Substitutions in a nanobody designed against a DUF1801 protein

The target, a DUF1801 domain-containing protein from Hyphobacterium sp.: MTKTPNTYFAQIEESLAPIALALRETVLRAAPELTEKLAWGFPCYVGKERIFSIIAQSGWVNLQLWYGAALADRFGRIEGTGKSLRHVKIRSLGEVDDGLAEIIKAAIVLDASDPRRVA

The starting binder, a nanobody: QVKLQESGGGLVQPGGSLRLSCASSVPDFSDYDIGWYRQAPGKQRELVAGIFYDGTTYYADSVKGRFTISRDDAKNTVFLQMNSLTTEDTAVYYCNAISLRRGVFEEYWGQGTQVTVSS

The site on the target comprises strand residues K37, L38, A39, C44, V46, S84 and L85, and loop residues W40, G47 to R50, W66, Y67, G82 and K83. Numbering runs sequentially along each chain, and residues below belong to the binder unless marked as the target's. All structures and outcomes here are computed predictions, plausible but untested by experiment. Each round alters the parent sequence, the best design up to that point.

1. In CDR3, F105 rests against target K37. What does F105W do? Predicted binding stays about the same, so the parent sequence stands. Tryptophan meets the same lysine, and D54 gains a hydrogen bond to the backbone of target L85. The larger ring seems to find nothing more to grip.

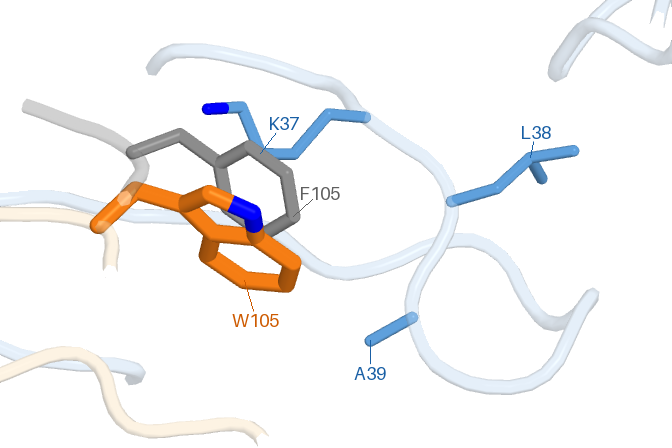
F105W beside target K37, L38 and A39, with the old side chain gray, the new one orange and target residues blue. Dashes in these pictures mark polar contacts in a single prediction; the discussion ignores those that don't recur across predictions.

2. R101 in CDR3 lies against target E49, close to the like charge of target R116. How does R101K fare? It is predicted to impair binding and is dropped. The variant cannot be placed reliably on the target, so contacts offer no explanation, but positive charge alone appears insufficient here.

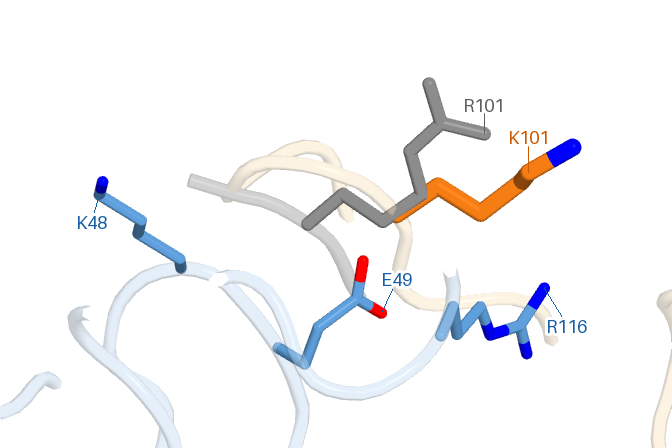
R101K with target K48, E49 and R116.

3. What if F105Y adds a hydroxyl to the ring that meets target K37? Binding is predicted to be essentially unchanged, and the substitution is left behind. Tyrosine only grazes the lysine. Elsewhere, F52 reaches target L85, and D54 trades its hydrogen bond to target S84 for one to the backbone of target L85, shifts that may balance out.

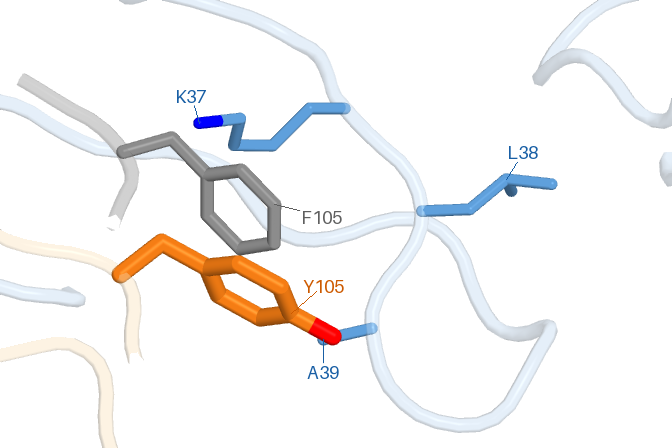
F105Y with target K37, L38 and A39.

4. G50 in CDR2 makes faint contact with target W40. What follows from G50S? The substitution is predicted to impair binding, so glycine stays. No dependable arrangement of the complex emerges; one possibility is that even a small side chain crowds this spot.

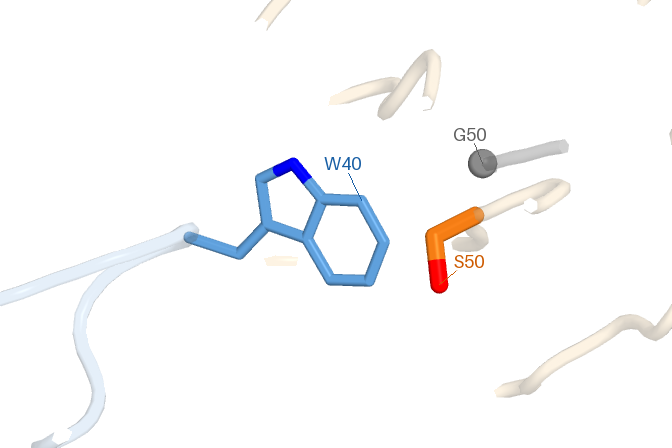
G50S beside target W40.

5. D31 in CDR1 forms a salt bridge with target R116, while D54 in CDR2 touches target K83 and hydrogen-bonds to target S84. What comes of D31W+D54Y? The pair is predicted to impair binding severely and is discarded. Its placement is uncertain. Exchanging two acids near basic residues for bulky rings is a plausible cause, though neither substitution can be singled out.

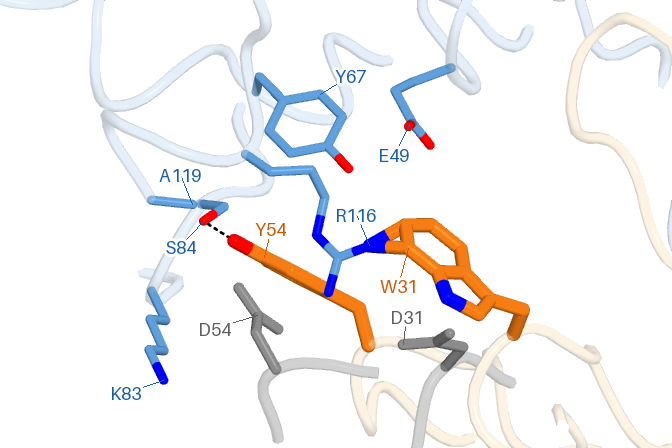
D31W+D54Y with target Y67, K83, S84 and R116.

6. In CDR3, I98 contacts target A39 and W40, and L100 contacts target V46 and R50. Does I98L+L100E make a difference? Hardly any in predicted binding, and the parent sequence remains. L98 holds only target A39, while E100 keeps both neighbours and adds a salt bridge to target K37. That gain may offset losses, including the hydrogen bond from D54 to target S84.

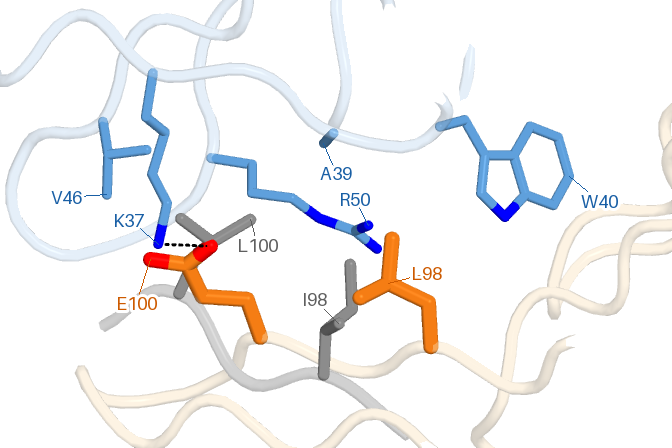
I98L+L100E with target K37, A39, W40, V46 and R50.

7. What happens when D54K reverses the charge next to target K83 and S84? This is predicted to impair binding greatly, and aspartate is retained. The new contacts cannot be assigned with confidence. Lysine probably repels target K83, and its side chain cannot accept hydrogen bonds as aspartate does.

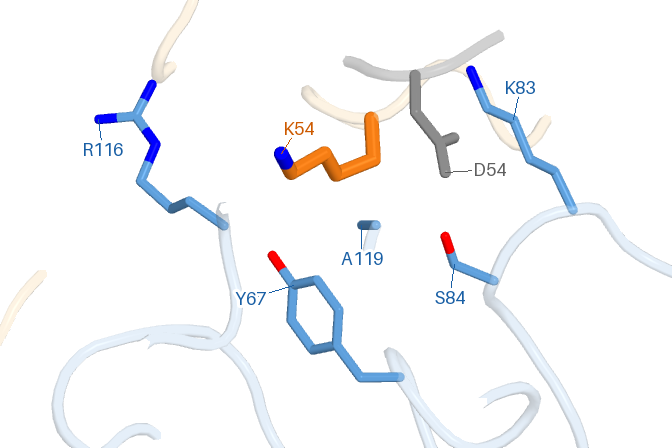
D54K with target Y67, K83, S84 and R116.

8. How does the design respond to F105L, which makes the aromatic side chain against target K37 aliphatic? Predicted binding holds roughly level, and the parent sequence is kept. Leucine just brushes the lysine, suggesting that this contact contributes little.

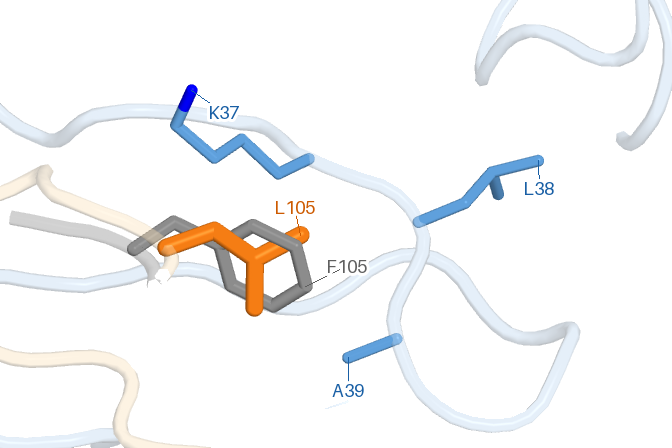
F105L with target K37, L38 and A39.

9. L100 sits against target V46 and R50, and R102, also in CDR3, leans on target K48 and forms backbone hydrogen bonds with target G47 and K48. What is the effect of L100P+R102L? Together they are predicted to impair binding, and neither is kept. No trustworthy bound structure results. Proline may distort the loop's backbone pairing, but losing the arginine could also matter.

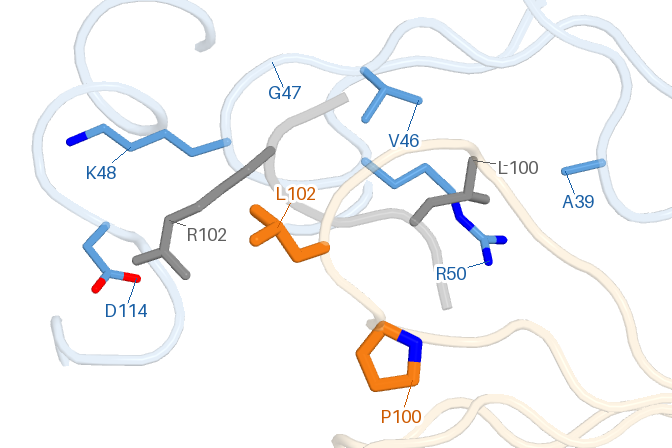
L100P+R102L laid onto the earlier design's pose, with target V46, G47, K48 and R50.

10. Y53 in CDR2 hydrogen-bonds to target Y67 and lies against target Y67 and R116. What does removing its hydroxyl with Y53F do? It is predicted to improve binding and enters the parent sequence. F53 nestles against target W66 and Y67, and D54 gains a hydrogen bond to the backbone of target L85. This aromatic patch seems to suit a wholly nonpolar ring.

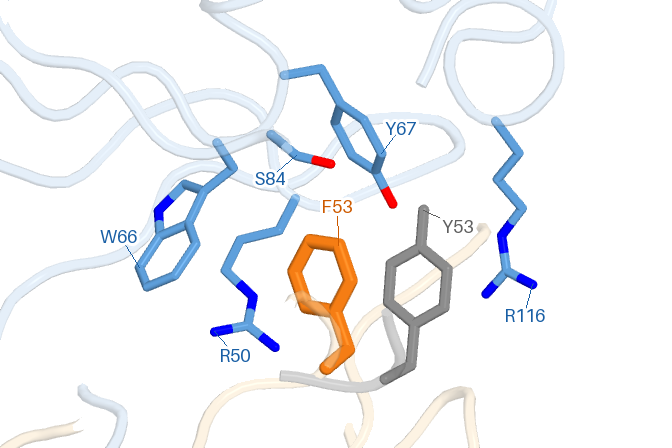
Y53F with target R50, W66, Y67, S84 and R116.

11. With F53 in place, R101 still touches target E49 near target R116. How does R101K fare in this setting? It is predicted to impair binding sharply, so arginine stays. Lysine contacts target V118 instead of target E49, and new CDR2 contacts do not compensate. Arginine's longer reach and broad charged tip may be needed to engage the glutamate.

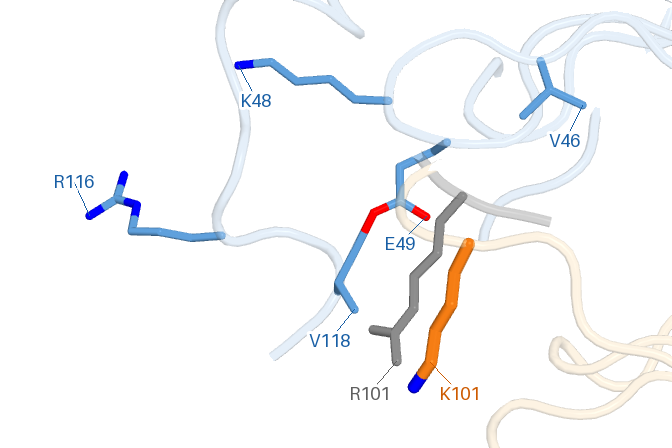
R101K with target K48, E49, R116 and V118.

12. T56 in CDR2 now only skims target G82 and L85. What does the larger side chain of T56Y bring? The change is predicted to impair binding and is set aside. Tyrosine finds no lasting partner on the target, although L100 picks up target C44. The ring may fit this edge of the site poorly.

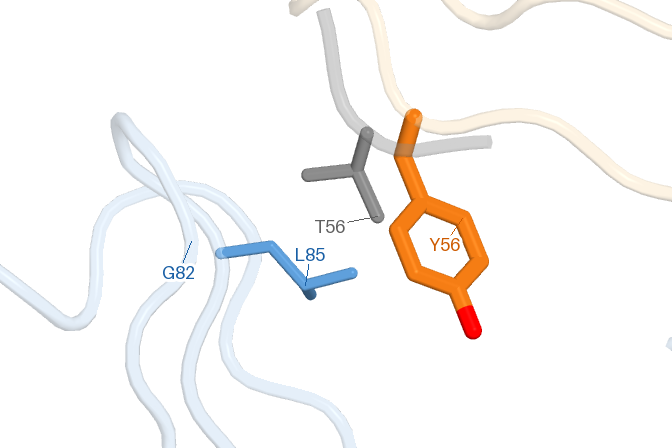
T56Y with target G82 and L85.

13. D31 pairs with target R116, and F53 lies against target W66 and Y67. Where does D31F+F53L lead? The combination is predicted to impair binding heavily and goes no further. F31 has no stable target contact, and L53 scarcely reaches target Y67. The lost salt bridge, the lost aromatic packing or both could be responsible.

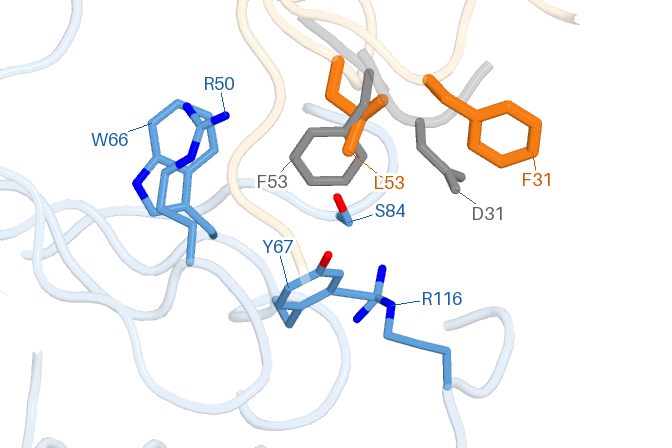
D31F+F53L with target W66, Y67 and R116.

14. F52 in CDR2 now contacts target W40 and W66, and L100 contacts target A39 and V46. What about F52Y+L100I? This pair is predicted to improve binding, and both substitutions are carried forward. Y52 keeps both tryptophans and adds target L85, I100 meets target V46 and R50, and G103 gains a backbone hydrogen bond with target K48. Both loops may sit more snugly, but the credit cannot be divided.

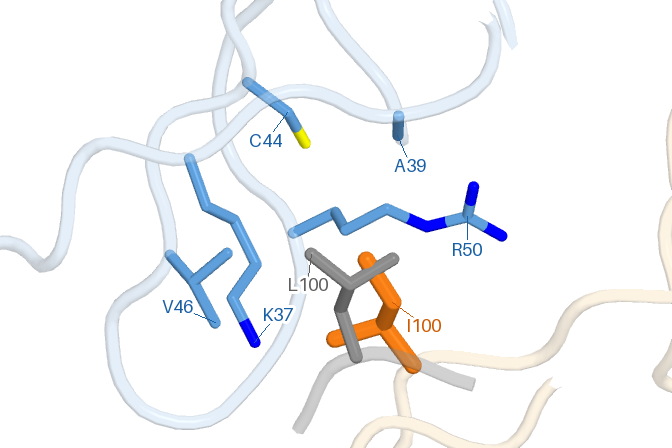
L100I with target A39, C44, V46 and R50.

15. D33 in CDR1 touches target W40 and forms a salt bridge with target R50, while F53 meets target W66, Y67 and S84. What results from D33W+F53L? It is predicted to impair binding by a wide margin and is rejected. The complex is too uncertain to read contacts from. Tryptophan may be too bulky, or leucine may cover the aromatic patch poorly.

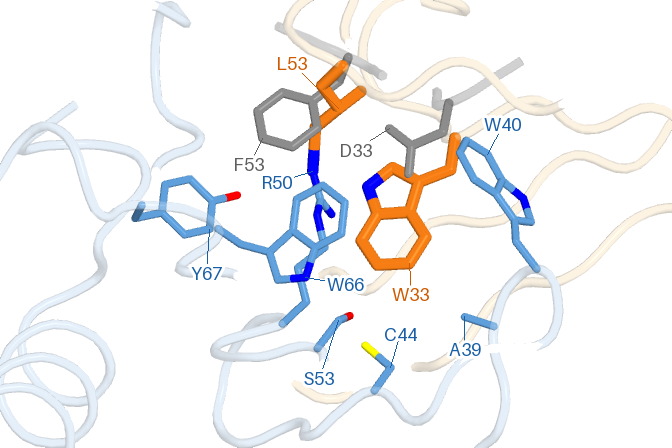
D33W+F53L with target W40, R50, W66 and Y67.

16. G103 in CDR3 bonds backbone to backbone with target K48. What happens when G103R gives it a long, charged side chain? The substitution is predicted to improve binding and joins the parent sequence. R103 preserves that bond, rests on target G47 and hydrogen-bonds to its backbone, probably fastening the two loops together more firmly.

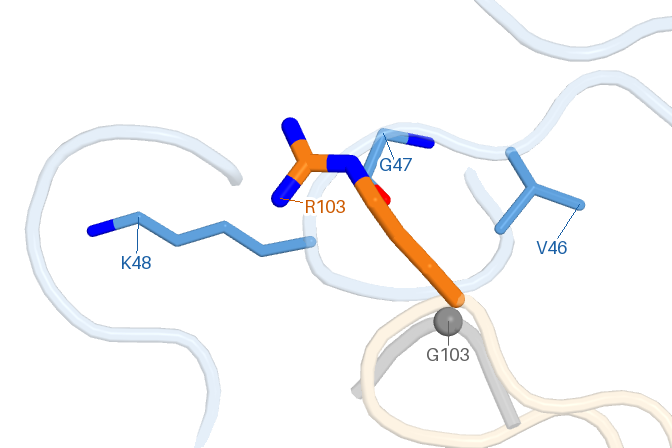
G103R with target V46, G47 and K48.

17. I34 in CDR1 is at the fringe of target W40. Does I34M alter anything? The prediction shows no real change in binding, so isoleucine stays. Methionine makes equally slight contact, which suggests a peripheral position.

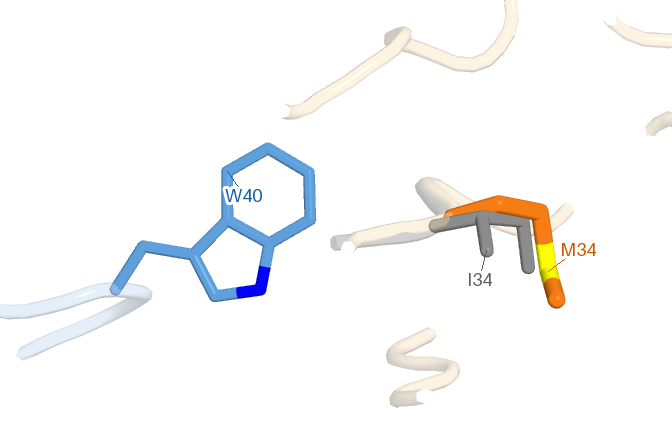
I34M beside target W40.

18. R101 now both touches target E49 and forms a salt bridge with it. How does R101G turn out? Removing the side chain is predicted to impair binding strongly, and the parent sequence stands. Glycine has only glancing contact with target E49, Y67 and R116, and R103 loses its hydrogen bond to target G47. R101 therefore seems to steady the loop as well as pair with the glutamate.

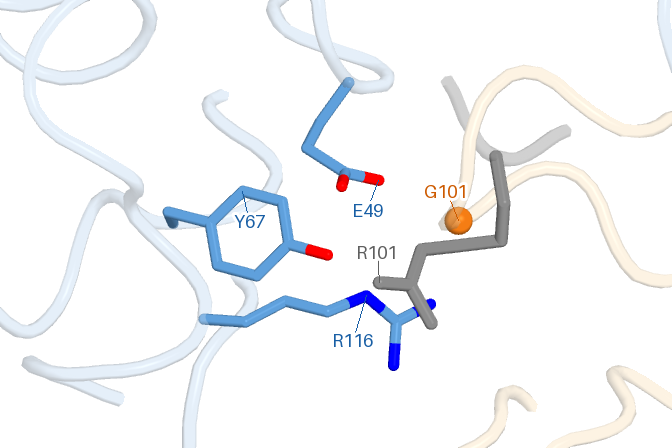
R101G with target E49, Y67 and R116.

19. What if D33I puts a nonpolar residue in place of the acid that touches target W40 and pairs with target R50? Binding is predicted to remain much the same, and the substitution is not adopted. I33 contacts target W40 and W66, and D31 takes over the salt bridge to target R50. Y52 gains a hydrogen bond to target Q64, but N96 loses one to target W40, and I98 and T56 lose packing. The gains and losses apparently cancel.

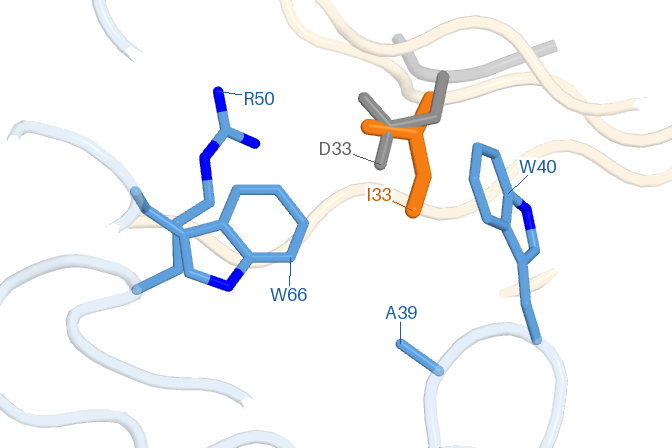
D33I with target A39, W40, R50 and W66.

The best design overall carries F52Y+Y53F+L100I+G103R. Together these are predicted to improve binding greatly over the start, with moderate confidence in the modelled interface.

Its sequence: QVKLQESGGGLVQPGGSLRLSCASSVPDFSDYDIGWYRQAPGKQRELVAGIYFDGTTYYADSVKGRFTISRDDAKNTVFLQMNSLTTEDTAVYYCNAISIRRRVFEEYWGQGTQVTVSS

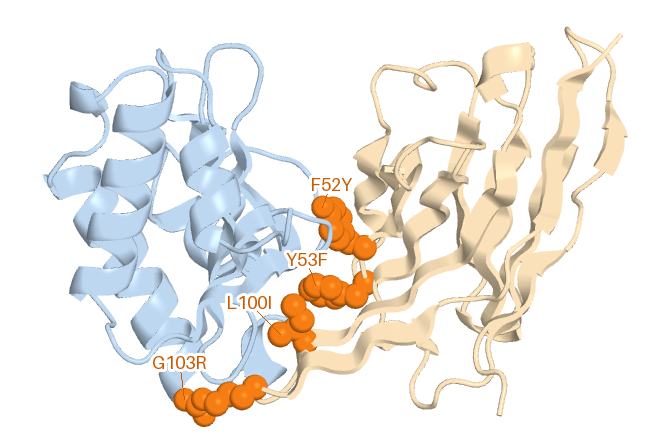
The final complex, with the target pale blue, the binder pale orange and the side chains that differ from the start as orange spheres.

The predictions favor aromatic CDR2 residues over the target's nonpolar surface: Y52 against target W40, W66 and L85, and phenylalanine in preference to tyrosine at 53, against target W66 and Y67. Beside them they favor aspartate at 54, which hydrogen-bonds to the backbone of target K83 to L85. In CDR3 they favor arginine at 101 for target E49, arginine at 103 for target G47, and backbone pairing of positions 102 and 103 with target K48. I100 covers target V46 and R50, though it and Y52 are supported only as a pair.

Position 105 tolerates several large side chains, 34 accepts methionine, and 33 accepts isoleucine, perhaps because D31 can then pair with target R50. The predictions argue against lysine at 54, lysine or glycine at 101, serine at 50 and tyrosine at 56. Aromatics at 31 or 33, leucine at 53 or 102, tyrosine at 54 and proline at 100 also call for caution, although that evidence comes only from paired substitutions.